# Variants of a minibinder against an Xcc1710-like domain-containing protein

The target is an Xcc1710-like domain-containing protein.

Target sequence: MDLSLDRPGSYLFVRRVGAHGITVVDRELTASFLLSPERAIENWPVTASNQLDASHVDAILELQPEVVLLGTGERQVFPAPAFMAGLLRKGVGVEVMDNAAAARTYDLLAGENRRVVAAFILPAR

Starting binder sequence: SPEEEVEMFAAFIEFVRALMPDPSVSPRLSQQLKVHLRINRKALKRFRREGTPQEVIDAAEESRRQLKELLRRVQRQM

Modelled complex:
């Protein structure tokens, strides 16, 4: 089940970041997800930054980002080089930060009509 | 692997070169260049400690030189 934008001129935004979930608009998501201004892809099968590799790039590219904000949980954990290179070679910048910082940066960029995607990692429950 | 890390630095360098003509992204490029320089410095220390082949170390050092040059150029655009 994926969130999607329900009216023109608005965007999906992050309302709250907690230890066990992230609230997008009015729904709390408790598993990792990808977020763009128009829609979210829920239940992204990544629970730690060290699991990321080249195979995880295509799902992100489907959202057509110009920049990716990788929220790695409660602290910054830099992912494997192959994941980074996979996005960079497609002209997509990647910024790695904790989830709270990623949410704040995502809201700012989405509000400026930028093609931003946030990838939020939440640990397995 | 060390080789994959060097490939990441090369990909990032090419990404920066492609975006440098647009000065509106300079502040974000500057921040990301600083991050990659820190990662590169830590990688070089690890490579030297762990017996990484010299040609990989040389490539990482060349990446460091290019990252520093790009940072200086991007900062002049700000």
């Amino acid at each position: 089940m994926d969130l999607s934008l329900d009216r023109p001129g608005s965007y999906l935004f992050v309302r709250r970041v907690g230890a066990h979930g992230i609230t997008v608009v009015d729904r709390e998501l408790t598993a990792s997800f990808l977020l763009s201004p128009e829609r979210a892809i829920e239940n992204w099968p990544v629970t730690a930054s060290n699991q990321l590799d080249a195979s995880h790039v295509d799902a992100i590219l489907e959202l057509q980002p110009e920049v990716v904000l990788l929220g790695t949980g409660e602290r910054q954990v830099f992912p494997a080089p192959a994941f980074m290179a996979g996005l960079l070679r497609k002209g997509v910048g990647v910024e790695v930060m904790d989830n709270a910082a990623a949410a704040r940066t995502y809201d700012l960029l989405a509000g400026e009509n930028r093609r931003v995607v946030a990838a939020f990692i939440l640990p397995a429950r | 692997s060390p080789e994959e890390e060097v490939e990441m630095f090369a990909a990032f360098i090419e990404f920066v070169r492609a975006l440098m003509p647009d000065p509106s992204v300079s502040p974000r490029l500057s921040q990301q260049l600083k991050v990659h320089l820190r990662i590169n410095r830590k990688a070089l220390k690890r490579f030297r400690r762990e017996g990484t082949p010299q040609e990989v170390i040389d490539a990482a050092e060349e990446s460091r030189r290019q990252l520093k040059e790009l940072l200086r150029r991007v900062q002049r655009q700000m």

Nothing here was measured: the structures and the effects on binding are all computed predictions.

## Binder helices 1 and 2, facing target Leu88 to Glu95

The first design carries p.Phe12Gln, and against the parent sequence, for now the starting binder, it is predicted to bind far more weakly. Phe12, on binder helix 1, rests against target Leu88; with glutamine there, the binder cannot be placed reliably. A polar amide is probably a poor partner for a leucine side chain.

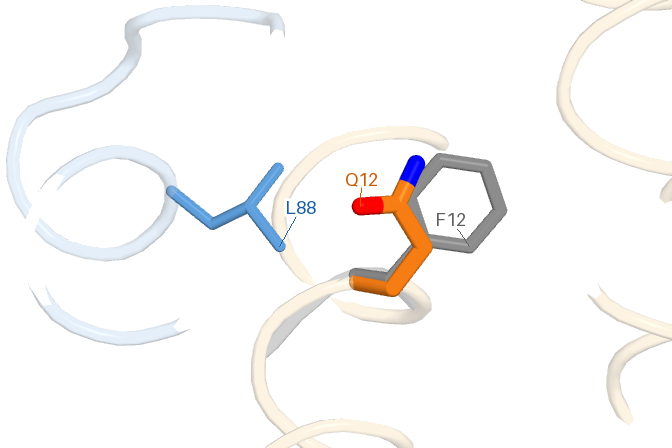
The p.Phe12Gln variant laid onto the parent's pose, with the old side chain gray, the new one orange and target Leu88 blue. The close-ups each come from a single predicted structure, whose polar contacts are dashed; the description keeps to bonds found in a majority of the models.

By the model's reckoning, p.Phe15Ser is a far weaker binder than the parent. Binder Phe15, a turn along from Phe12, lies across target Leu88, Gly91, Val92 and Gly93. Glycines leave the backbone accessible, which suits a flat ring. Small, polar serine presumably cannot cover that surface, and no dependable binding mode emerges.

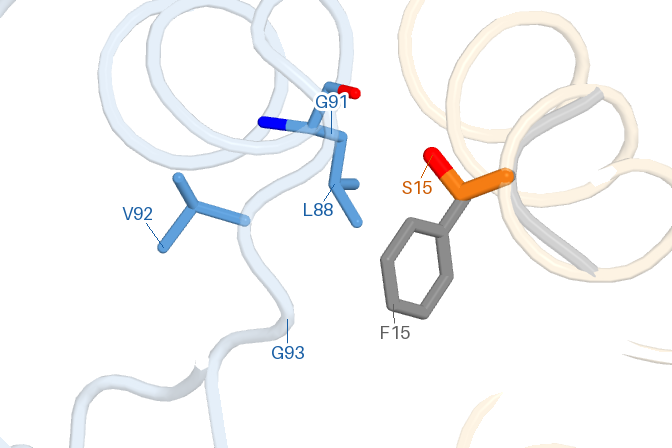
The p.Phe15Ser variant on the parent's pose, with target Leu88, Gly91, Val92 and Gly93.

In terms of predicted binding, p.Phe15Ala is a large step backward. Alanine keeps the position nonpolar but removes the ring that covers target Leu88 and the Gly91 to Gly93 stretch, and the binder's placement is again uncertain. This suggests that lost bulk is damaging even without added polarity.

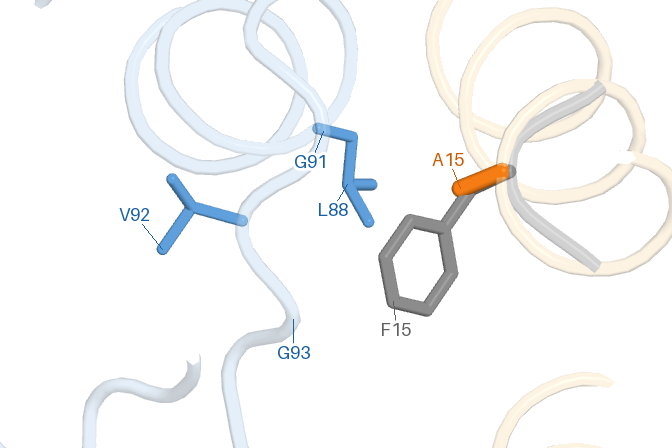
The p.Phe15Ala variant on the parent's pose, with target Leu88, Gly91, Val92 and Gly93.

For p.Arg28Val, we'd expect binding to be much weaker than the parent's. Arg28, on binder helix 2, forms a salt bridge with Glu95 on a target strand. Valine has neither the charge nor the reach for that pairing, which may be why the variant has no convincing docked position.

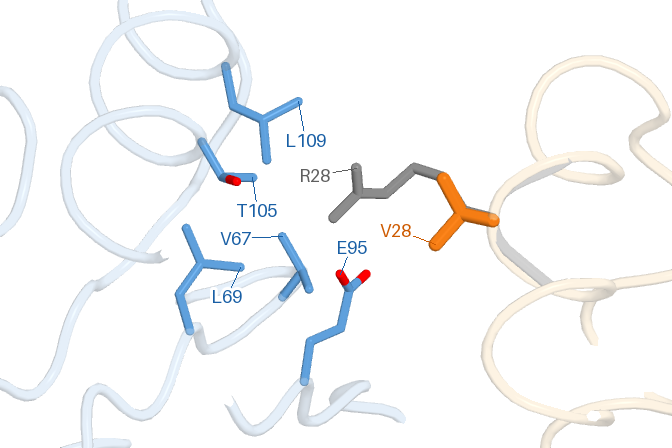
The p.Arg28Val variant overlaid on the parent's pose, with target Val67, Leu69, Glu95, Thr105 and Leu109.

The modelled complex with p.Phe15Arg holds together far less tightly than the parent's. Arginine is large, but it brings a charge to where the phenyl ring meets target Leu88 and Val92, and no reliable arrangement is found. Size alone is apparently not enough at binder position 15.

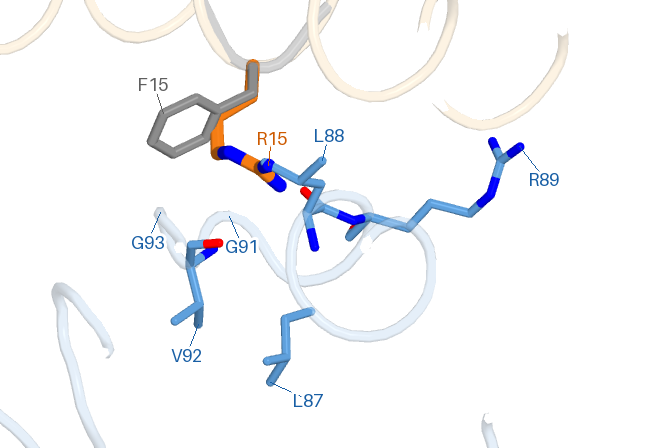
The p.Phe15Arg variant on the parent's pose, with target Leu87, Leu88, Arg89, Gly91, Val92 and Gly93.

Next, p.Phe12His versus the parent sequence: the variant is predicted to bind much more weakly. Histidine keeps an aromatic ring at the position facing target Leu88, yet the docking becomes uncertain. Its ring is smaller and more polar, so the leucine seems to need a greasy partner more than an aromatic one.

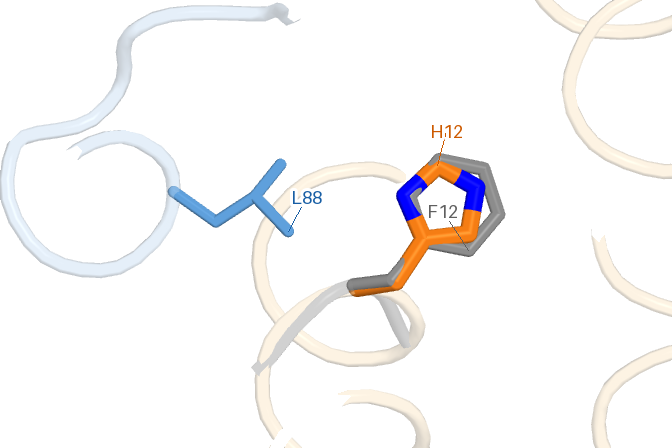
The p.Phe12His variant on the parent's pose, beside target Leu88.

The model makes p.Arg28Gln a far weaker binder than the parent. Glutamine can donate hydrogen bonds, but it is neutral and cannot reproduce the salt bridge to target Glu95. As with valine, no trustworthy complex results, which points to arginine's charge or length as the useful feature.

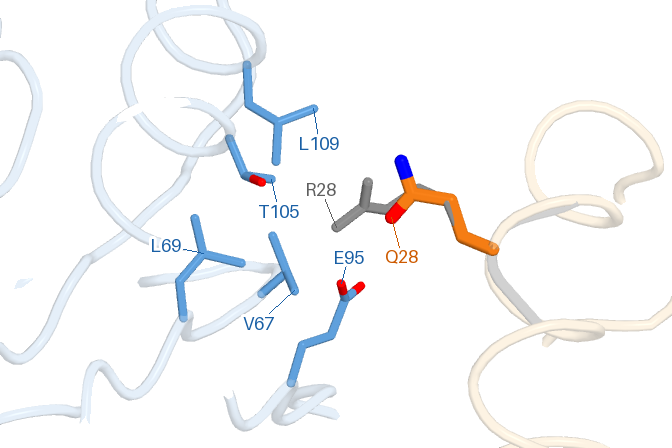
The p.Arg28Gln variant overlaid on the parent's pose, with target Val67, Leu69, Glu95, Thr105 and Leu109.

For computed binding, p.Phe15Val is a step backward, though a smaller one than serine, alanine or arginine at this position. Valine may preserve some of the ring's nonpolar contact around target Leu88 and Val92. The variant's placement is too uncertain to confirm that.

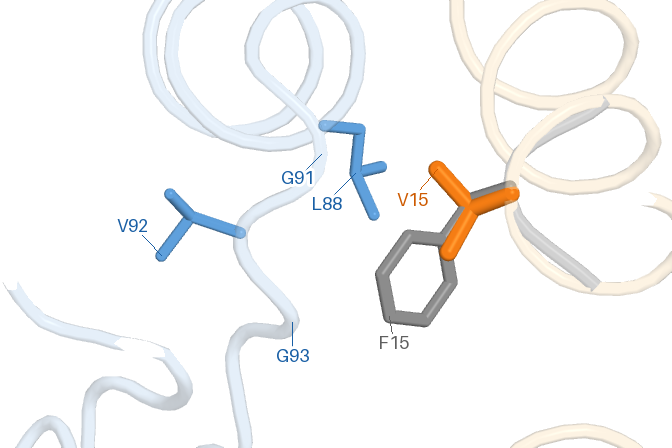
The p.Phe15Val variant on the parent's pose, with target Leu88, Gly91, Val92 and Gly93.

With p.Gln31Arg, we'd expect binding to be far stronger than the parent's. Position 31 is on binder helix 2, and neither the glutamine nor the arginine keeps a consistent contact with the target, so the contacts do not explain the gain. The mutation is carried forward, and this design becomes the parent sequence.

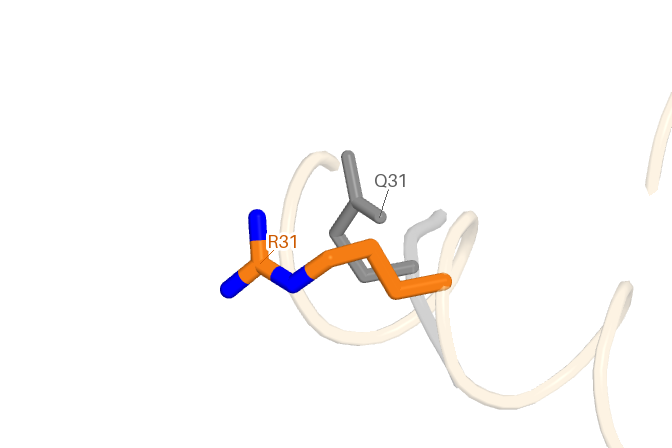
The p.Gln31Arg mutation, with no target residue near enough to be drawn.

When p.Phe12Gln is made in this new parent, the complex is predicted to bind far less tightly. Binder Phe12 still sits against target Leu88, and replacing it again leaves the binding mode unresolved. Whatever the change at position 31 contributes, it does not make up for this loss.

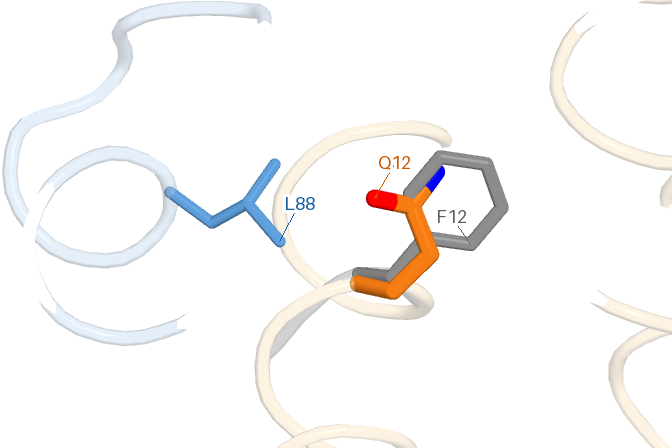
The p.Phe12Gln variant laid onto the Arg31 parent's pose, beside target Leu88.

Then p.Arg28Val versus the same parent: the variant binds much more weakly in the prediction. Here binder Arg28 pairs with target Glu95 while lying close to the like charge of target Arg114. Valine gives no reliable placement, so any relief from that repulsion seems outweighed by losing the salt bridge.

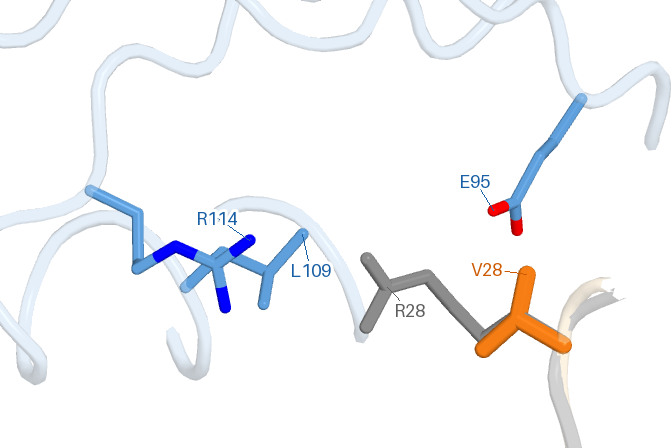
The p.Arg28Val variant on the Arg31 parent's pose, with target Glu95, Leu109 and Arg114.

## Around target Gly91 and the adjoining strand

By the model's reckoning, p.Leu19Lys is a stronger binder than the parent. Leu19, on binder helix 1, has no lasting contact with the target, and the lysine only grazes target Gly91. That is little to explain the gain; possibly a polar residue suits this edge of the interface better than a hydrophobic one. The parent sequence now carries p.Leu19Lys/p.Gln31Arg.

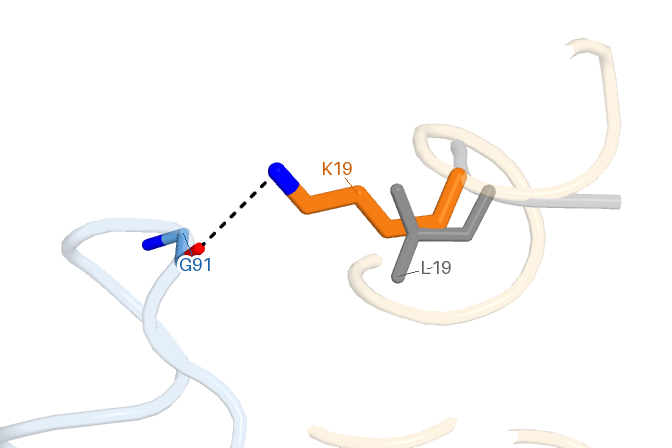
The p.Leu19Lys mutation beside target Gly91.

In terms of predicted binding, p.Arg31Pro is neither a gain nor a loss. In the current parent, binder Arg31 just brushes target Glu95. Proline loses that touch, while binder Ser24 gains a backbone hydrogen bond to target Arg114. Proline is uncharged and often disrupts helices, so the tie suggests that a positive charge is not required here, although the new hydrogen bond could be masking a cost. Arg31 is retained.

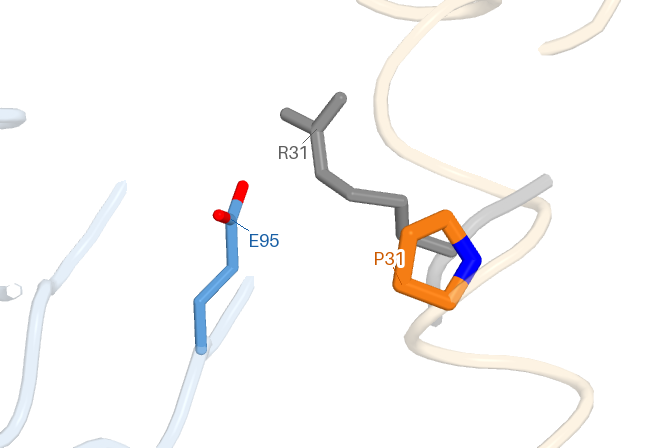
The p.Arg31Pro mutation with target Glu95.

For p.Phe15Tyr, we'd expect binding on par with the parent's. Tyrosine covers target Leu88, Gly91, Val92 and Gly93 just as phenylalanine does, and binder Ala11 picks up a contact with Leu88. This fits the idea that the surface favors a broad aromatic ring, with room for a hydroxyl but no evident reward for it. The parent keeps Phe15.

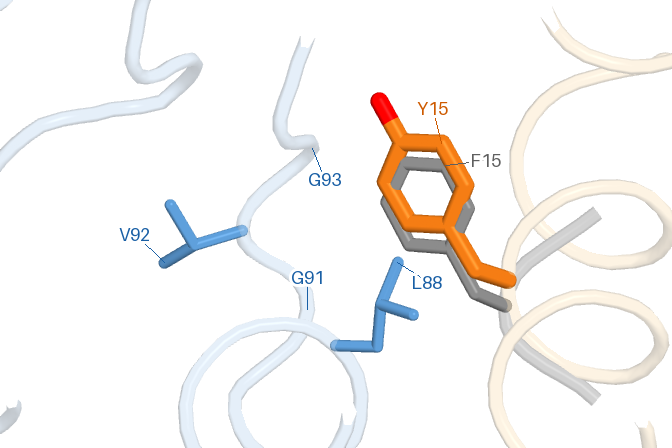
The p.Phe15Tyr mutation with target Leu88, Gly91, Val92 and Gly93.

## Binder helix 3 and the contact face of helix 1

The modelled complex with p.Glu69Arg is about as tight as the parent's. Position 69 is on binder helix 3, where neither side chain engages the target in a sustained way. That is probably why even a charge reversal makes so little difference, and Glu69 stays.

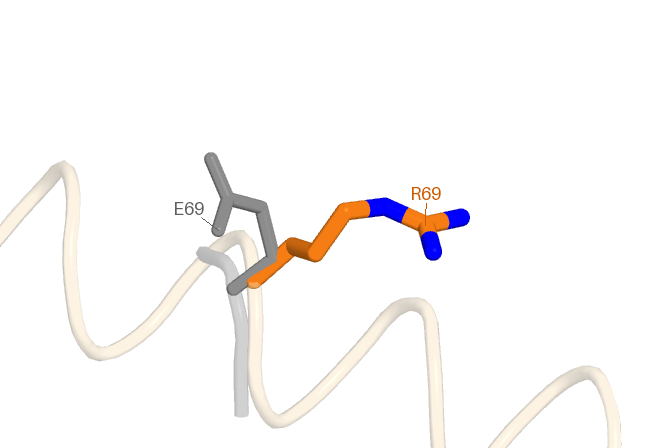
The p.Glu69Arg mutation, with no target residue close enough to show.

So, p.Glu5Gln versus the parent sequence: they are predicted to bind about the same. Near the start of binder helix 1, glutamate and glutamine both lean on target Pro81. They are similar in shape, so this contact appears to depend on packing more than on charge. The mutation is not kept.

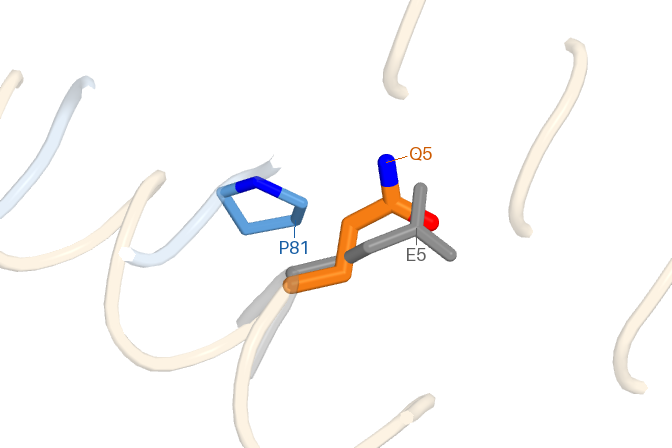
The p.Glu5Gln mutation beside target Pro81.

The model rates p.Ser63Leu about as good a binder as the parent. Neither the small, polar serine nor the larger, hydrophobic leucine makes a stable target contact from this site on binder helix 3, consistent with its lying outside the interface. Ser63 remains.

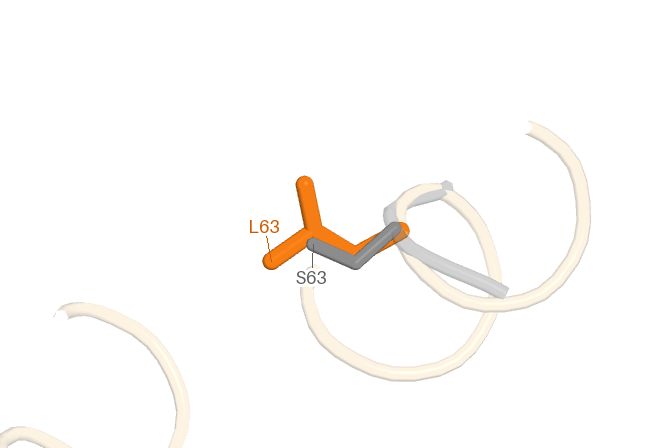
The p.Ser63Leu mutation, with no target residue near enough to appear.

For computed binding, p.Phe12Met is neither better nor worse than the parent. Methionine takes over the ring's contact with target Leu88, and binder Ala11 also comes against that leucine. Taken with glutamine and histidine, which were tried in earlier parents, this suggests that position 12 needs nonpolar bulk and can do without a ring. Phe12 is retained.

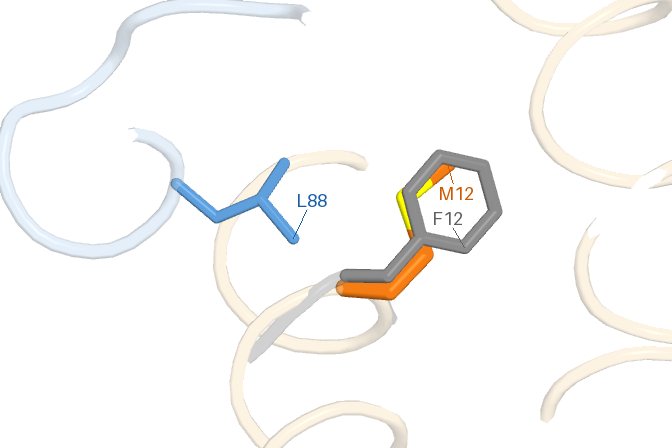
The p.Phe12Met mutation beside target Leu88.

With p.Lys19Asn, we'd expect binding to match the parent's, more or less. Asparagine gives up the lysine's glancing contact with target Gly91 at no apparent cost. The earlier gain at binder position 19 may therefore owe more to replacing leucine with something polar than to lysine's charge or reach. Lys19 stays.

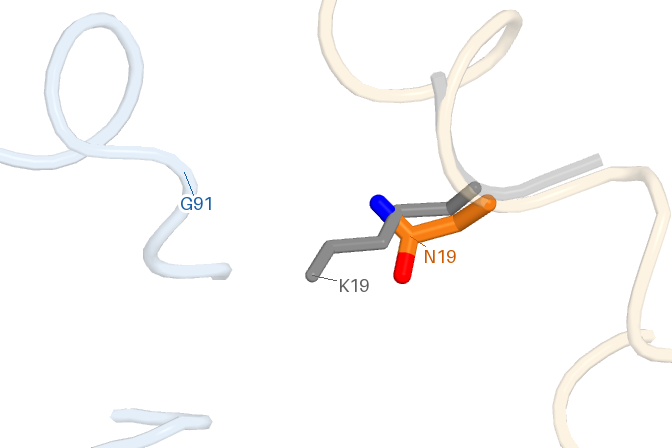
The p.Lys19Asn mutation with target Gly91.

## The interface as a whole

The best design overall is p.Leu19Lys/p.Gln31Arg, which has a confidently modelled interface and is predicted to bind far better than the starting binder.

Its sequence: SPEEEVEMFAAFIEFVRAKMPDPSVSPRLSRQLKVHLRINRKALKRFRREGTPQEVIDAAEESRRQLKELLRRVQRQM

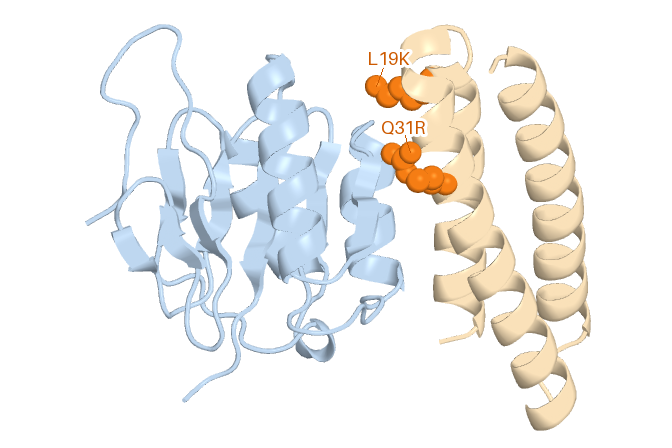
The final complex, with the target pale blue, the binder pale orange and the side chains of p.Leu19Lys/p.Gln31Arg as orange spheres.

The predictions favor a binder that covers the target's nonpolar surface from Phe78 to Gly93. On binder helix 1, Glu5 meets target Pro81, Met8 nestles against Phe78, Pro81 and Met84, Ala11 touches Ala85, and Glu7 forms a salt bridge with Arg89. From binder helix 2, Val35 and Ile39 press on target Phe78, while Gln32 lies against Glu95. Of these binder residues only Glu5 was varied, and its charge appears dispensable.

The clearest predicted preferences are at binder positions 12, 15 and 28. Position 12 favors a large hydrophobic side chain, phenylalanine or methionine, against target Leu88. Position 15 favors an aromatic ring, phenylalanine or tyrosine, over target Leu88 and Gly91 to Gly93. Position 28 favors arginine, probably for pairing with target Glu95, although that salt bridge belongs to the earlier parents and is not among the best design's steady contacts.

At the margins, the predictions prefer lysine or asparagine to leucine at binder position 19, and arginine to glutamine at 31, where proline does about as well as arginine; direct contacts explain neither preference well. They argue against polar side chains at position 12, small or charged ones at 15, and shorter, neutral replacements for Arg28.